Side chains at the interface of a minibinder and an HxlR family regulator

The surface this binder covers spans helices, strands and loops, mixing charged side chains with aromatic and aliphatic ones. It belongs to a DNA-binding HxlR family transcriptional regulator from Bacteroidota.

Target sequence: MKKENSTNSINSQYLLNTCDFNYVLQLISGRWKSQIIFSIAHGNNRFSLIKNDLENISDQVLGRQLKMLEKEGIIERAEISETIPKGIKYTFTQKADSLIPLLRQLCYWGGQNRLTE

The starting binder, a helical protein of 86 residues: PSNSPAAKKAKAALEALAEKYAKDYLEENPEDDEEDVVEIMSDMIVDEEPFVEFVKENGSEELAKELIKKAVKKFKKEVKAEKAAQ

Structure prediction before any mutation:
């Protein structure tokens, strides 16, 4: 026996609340979130490395964006025990692991289709 | 010892950096949670030359983090006092 409410209710909430694509857009939207995500994906996993990779971002903006990405479950902080002094690195969460390859495909599409001369 | 010219210079540089970052942040974000601000400031500062030099000259990451925490507490109090006088 199948619950009618489970199927119709899910579809109705989907239409009334938000599109799943808009949820993804909100996760990566803003001036800096996608750039920070790609900087981390390219191996810049420390505050200073990300800061140097991204031109013109202020320390305060970067700090706030990283905290927001952490609270949204995209990245997490970890201690680097092999450095002196011990540093902090940012790594992608399991939630983000399936998202990053999709973002890379969008980046590839952009590289193939943007106007460059 | 701990009062060498290099240790004093490193301490002053770290204090100045921590106070600048805390002031700039809390002027724009006065309502942000103090513990979050301390963590953000620490993440910003841990790779900076003043932090590294302070730890090198004074041998203590804990003291360096205490200086950061003190700066955040100072400006959090100042922001609260400013709003209360409004």
């Amino acid at each position: 026996m199948k619950k009618e409410n489970s199927t119709n209710s899910i579809n109705s909430q989907y239409l009334l609340n938000t599109c799943d694509f808009n949820y993804v857009l909100q996760l990566i939207s803003g001036r800096w979130k996608s750039q920070i995500i790609f900087s981390i994906a390219h191996g810049n996993n420390r505050f200073s490395l990300i800061k140097n990779d991204l031109e013109n971002i202020s320390d305060q903006v970067l700090g706030r964006q990283l905290k927001m990405l952490e609270k949204e479950g995209i990245i997490e902080r970890a201690e680097i025990s092999e450095t002196i002094p011990k540093g902090i690195k940012y790594t992608f969460t399991q939630k983000a692991d399936s998202l990053i390859p999709l973002l890379r495909q969008l980046c590839y599409w952009g590289g193939q289709n943007r106007l460059t001369e | 010892p701990s009062n060498s010219p290099a240790a004093k210079k490193a301490k002053a540089a770290l204090e100045a950096l921590a106070e600048k970052y805390a002031k700039d942040y809390l002027e724009e974000n006065p309502e942000d949670d103090e513990e979050d601000v301390v963590e953000i400031m620490s993440d910003m500062i841990v790779d900076e030359e003043p932090f590294v030099e302070f730890v090198k000259e004074n041998g203590s990451e804990e003291l360096a983090k205490e200086l950061i925490k003190k700066a955040v507490k100072k400006f959090k109090k100042e922001v609260k006092a400013e709003k209360a006088a409004q």

All structures and outcomes here are computed predictions, not assay measurements. Each variant makes one mutation in the binder and is compared with the working design, the best so far.

What happens when Asp36Gln removes a charge from the binder's second helix? Result: The mutation is computed to be unfavorable. Asp36 forms a salt bridge with target Lys71, whereas the glutamine variant cannot be placed reliably, suggesting that the charge pair helps position the binder.

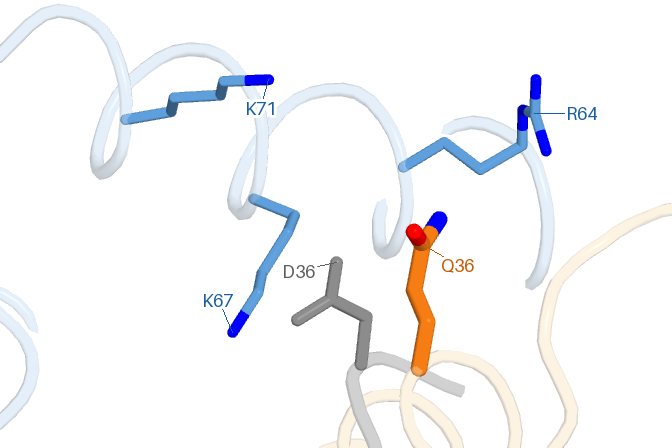
Asp36Gln, with the old side chain in gray, the new one in orange, and target Arg64, Lys67 and Lys71 in blue. In every panel, a dashed line is a polar contact in that particular model; the discussion ignores those that don't recur across predictions.

How does Tyr21Ile, in the first helix, fare? Result: The modelled interface is about as good as before, and tyrosine stays. Isoleucine gives up a hydrogen bond to target Asp59 and finds no lasting partner, so that bond seems dispensable or offset elsewhere.

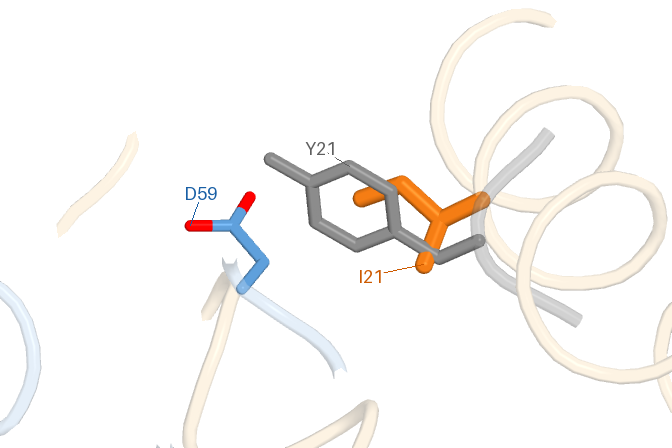
Tyr21Ile beside target Asp59.

What does a longer side chain, Val52Met, do in the third helix? Result: Predicted binding hardly changes, so valine remains. Both residues rest against target Pro85, and a new salt bridge from binder Lys65 to target Glu79 brings no net gain.

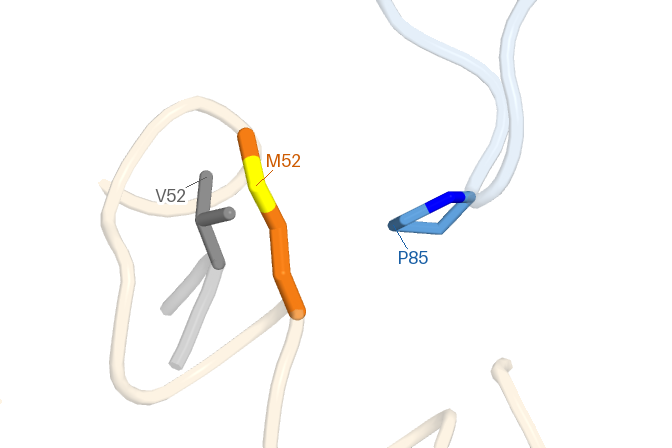
Val52Met beside target Pro85.

What if Ile40Leu moves a methyl branch in the second helix? Result: The variant is less likely to bind, by the model. Ile40 lies against target Gly63 and Lys67, while leucine leaves the binding arrangement uncertain. Glycine lets a neighbor approach the helix backbone closely, so shape may matter here.

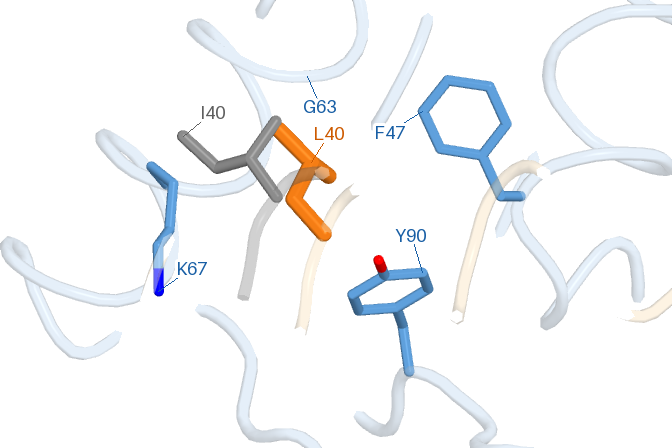
Ile40Leu among target Phe47, Gly63, Lys67 and Tyr90.

And Asp47Ile, in the loop after the second helix? Result: This is predicted to destabilize the complex. Aspartate pairs with target Arg46, which a hydrocarbon side chain cannot do, and no dependable placement emerges for the variant.

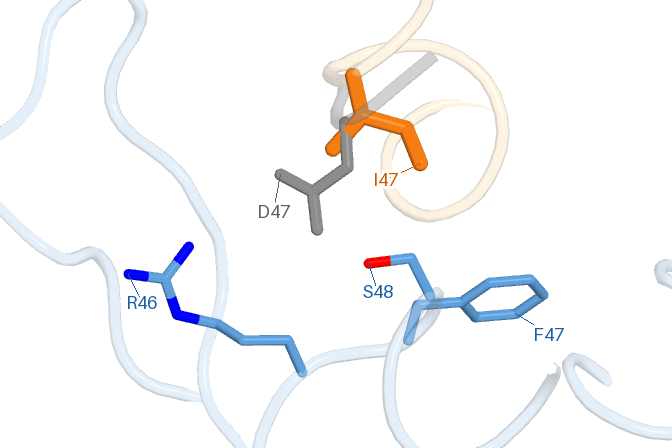
Asp47Ile near target Arg46, Phe47 and Ser48.

What follows when Glu61Gln turns an acid into an amide in the fourth helix? Result: The modelled interface improves, and Gln61 enters the working design. Both residues touch target Pro85 and Lys86 and hydrogen-bond to the Lys86 backbone. Binder Val46 now also reaches Pro85, but the contacts at position 61 itself do not explain the gain.

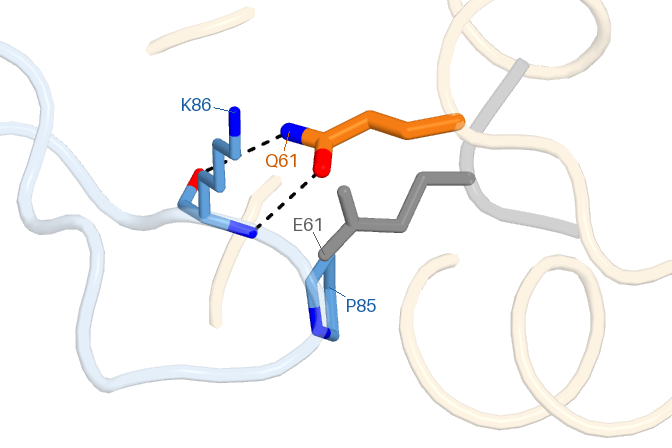
Glu61Gln with target Pro85 and Lys86.

How does the second helix respond to Asp43Ser? Result: The mutation is expected to enhance affinity and is kept. On the target, aspartate has a salt bridge to Arg77, a contact with Ile88 and a hydrogen bond to Tyr90. Serine hydrogen-bonds to both Arg77 and Tyr90 and nestles against Phe47 and Tyr90. A small neutral group plausibly suits these aromatic surroundings because it sheds water more easily than a carboxylate.

Neighbors adjust too. Binder Glu39 trades its salt bridge with target Arg77 for a backbone hydrogen bond, binder Val46 shifts from target Pro85 to Ile88, and binder Asp47 gains a hydrogen bond to target Ser48.

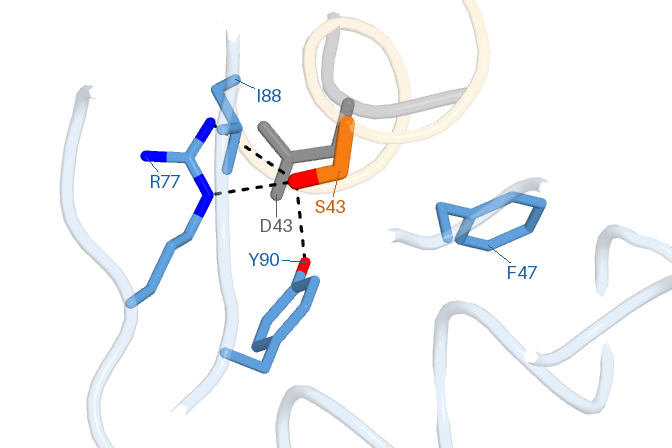
Asp43Ser among target Phe47, Arg77, Ile88 and Tyr90.

What about Met44Leu, one residue along? Result: The modelled interface deteriorates sharply. Methionine lies against target Phe47 and Asp59, and with leucine the model cannot settle on a bound arrangement. Being hydrophobic is apparently not enough here.

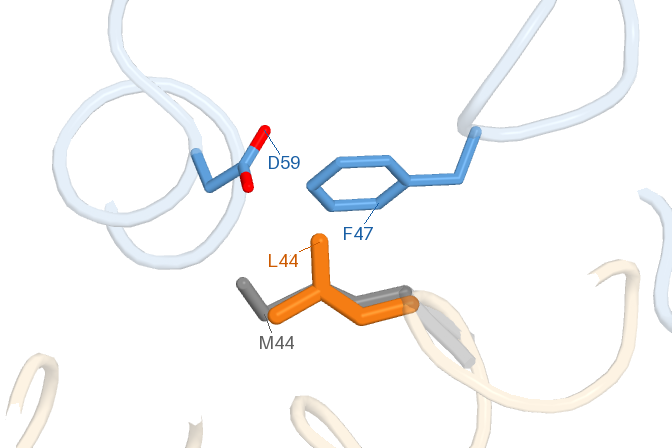
Met44Leu with target Phe47 and Asp59.

What comes of putting a hydroxyl in the third helix with Val55Ser? Result: It is computed to be strongly unfavorable. Valine meets the ring of target Pro85, while the serine variant has no trustworthy placement. A small polar group probably covers that nonpolar ring poorly.

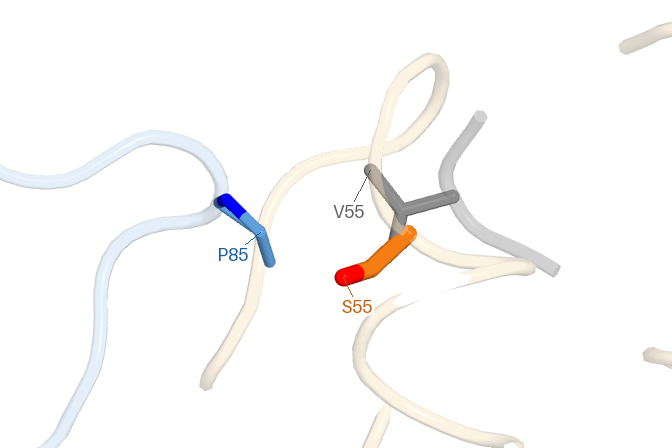
Val55Ser beside target Pro85.

What if Ser42Glu adds a charge to the second helix? Result: This is predicted to stabilize the complex, and the working design takes it on. Serine only grazes target Arg77 and Ile88, whereas the longer glutamate forms a salt bridge with Arg77. That pairing seems to outweigh the loss of a bridge that binder Asp36 had by now formed with target Lys67.

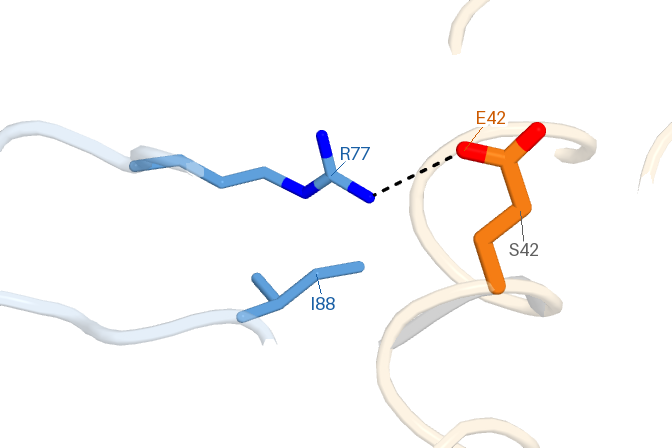
Ser42Glu with target Arg77 and Ile88.

How does Glu39Tyr, a turn earlier, compare? Result: It is expected to reduce affinity. Glutamate pairs with target Lys67 but sits near the like charge of target Glu70. Tyrosine touches both, hydrogen-bonds to Glu70 and keeps the contacts with target Arg77. The lost charge pair may matter more than these additions, although binder Asp36 also switches from target Lys71 to Lys67.

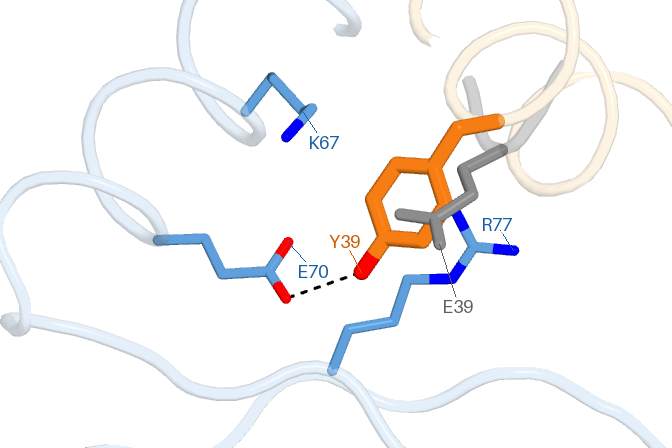
Glu39Tyr among target Lys67, Glu70 and Arg77.

Back at position 44, what does Met44Ile do? Result: The computed effect is neutral, and methionine is retained. Isoleucine preserves the packing against target Phe47 and Asp59, though binder Asp47 loses its hydrogen bond to target Ser48. The contacts do not reveal why isoleucine is tolerated and leucine is not.

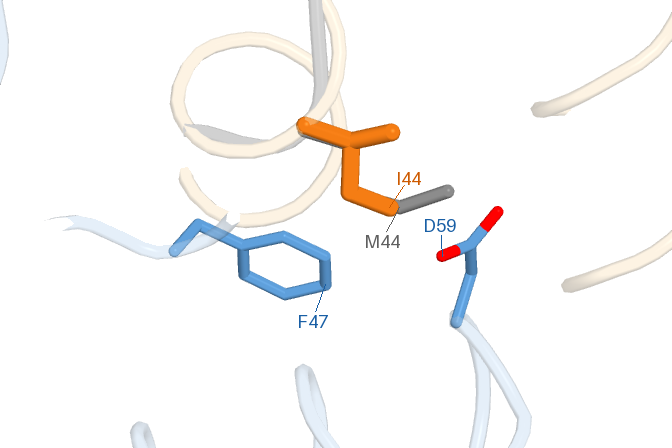
Met44Ile with target Phe47 and Asp59.

What of a polar, uncharged residue in the loop, Asp47Thr? Result: By the model, this variant is far less likely to bind. The salt bridge to target Arg46 and the hydrogen bond to target Ser48 both vanish, and threonine makes no consistent contact. As with isoleucine at this position, the missing carboxylate is a likely cause.

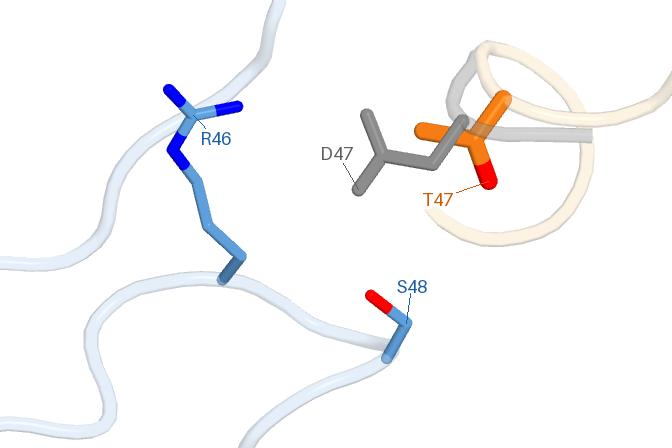
Asp47Thr near target Arg46 and Ser48.

And a longer acid there, Asp47Glu? Result: Expected affinity is about the same, so aspartate stays. Glutamate keeps the hydrogen bond to target Ser48 without the bridge to target Arg46. Taken together, the substitutions here suggest that an acidic group matters more than one particular pairing.

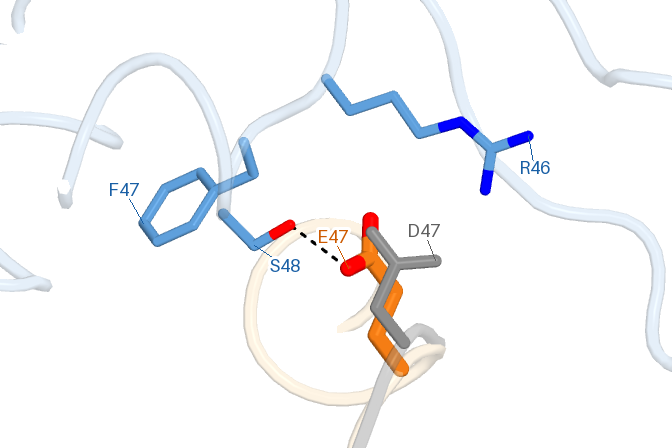
Asp47Glu near target Arg46, Phe47 and Ser48.

What does Asp32Asn do in the loop before the second helix? Result: The modelled interface holds level, and the mutation is not carried forward. The salt bridge to target Arg64 disappears with no stable contact in its place. Binder Tyr25 now touches target Gly63 and binder Asp36 pairs with target Lys67, which may compensate.

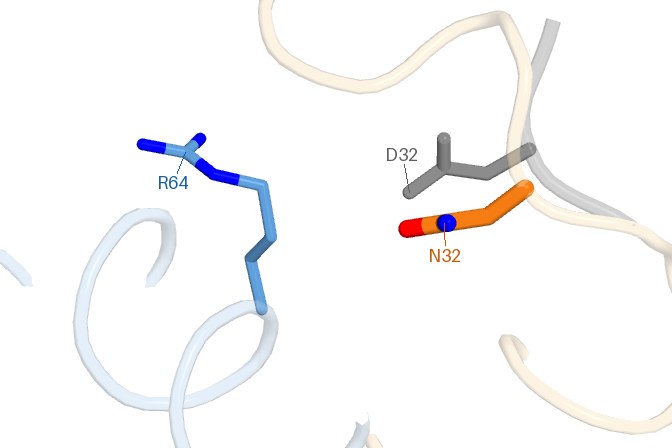
Asp32Asn beside target Arg64.

How does a small branched residue, Glu39Val, fare in the second helix? Result: The change is computed to be unfavorable. Valine keeps the packing and backbone hydrogen bond with target Arg77 but cannot form the salt bridge to target Lys67. As with tyrosine, binder Asp36 picks up Lys67, apparently without making up the loss.

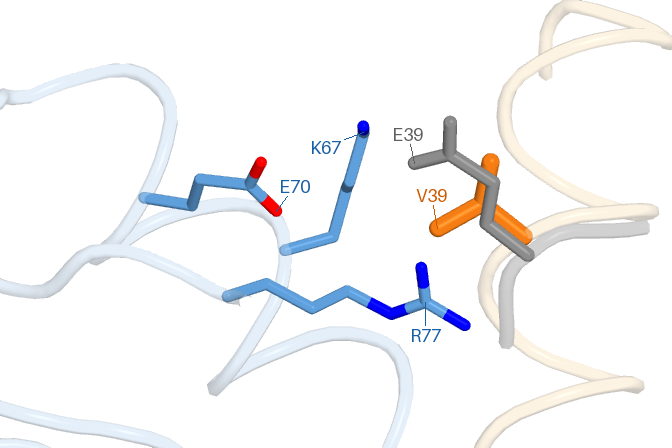
Glu39Val among target Lys67, Glu70 and Arg77.

What happens when Gln61Asp puts a short acid in the fourth helix? Result: Predicted stability is essentially unchanged, and glutamine remains. Aspartate makes the same contacts with target Pro85 and Lys86, including the backbone hydrogen bond. Charge removal alone is therefore an unlikely explanation for glutamine's advantage over glutamate.

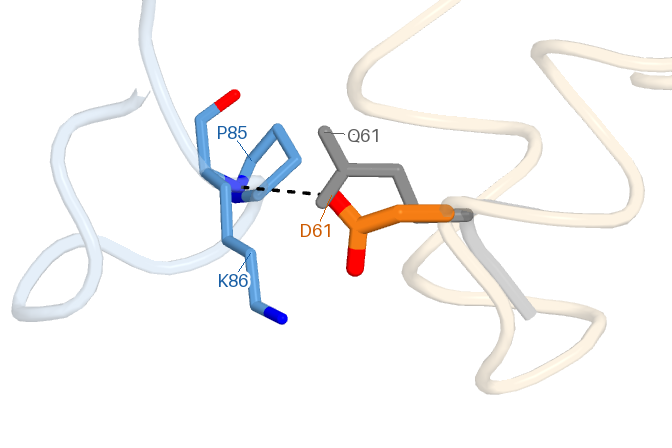
Gln61Asp with target Pro85 and Lys86.

The best design overall combines Ser42Glu, Asp43Ser and Glu61Gln. Its interface is confidently modelled, and it is predicted to be far more likely to bind than the starting binder.

Final sequence: PSNSPAAKKAKAALEALAEKYAKDYLEENPEDDEEDVVEIMESMIVDEEPFVEFVKENGSQELAKELIKKAVKKFKKEVKAEKAAQ

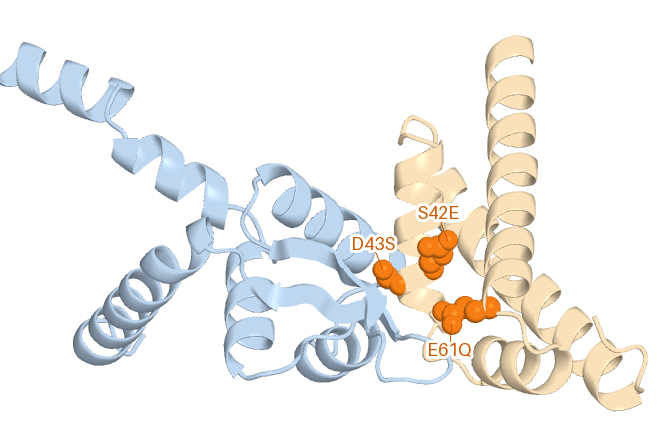
The final complex, with the target in pale blue, the binder in pale orange, and the side chains from Ser42Glu, Asp43Ser and Glu61Gln as orange spheres.

What, then, does this target want from a binder? The predictions favor a second helix with well-fitted nonpolar side chains: isoleucine at 40 against target Gly63 and Lys67, and methionine or isoleucine at 44 against target Phe47. Beside them, a small neutral serine at 43 suits target Arg77 and Tyr90. Around these, the model prefers acids at binder positions 36, 39, 42 and 47, facing target Lys71, Lys67, Arg77 and the Arg46 and Ser48 pair, respectively. Target Pro85 takes nonpolar cover from binder Phe51, Val52 and Val55, while glutamine or aspartate at 61 reaches the backbone of target Lys86.

Binder positions 21, 32 and 52 tolerate the substitutions tried. The predictions argue against leucine at 40 or 44, aspartate at 43, serine at 55, and giving up the acid at 36, 39 or 47.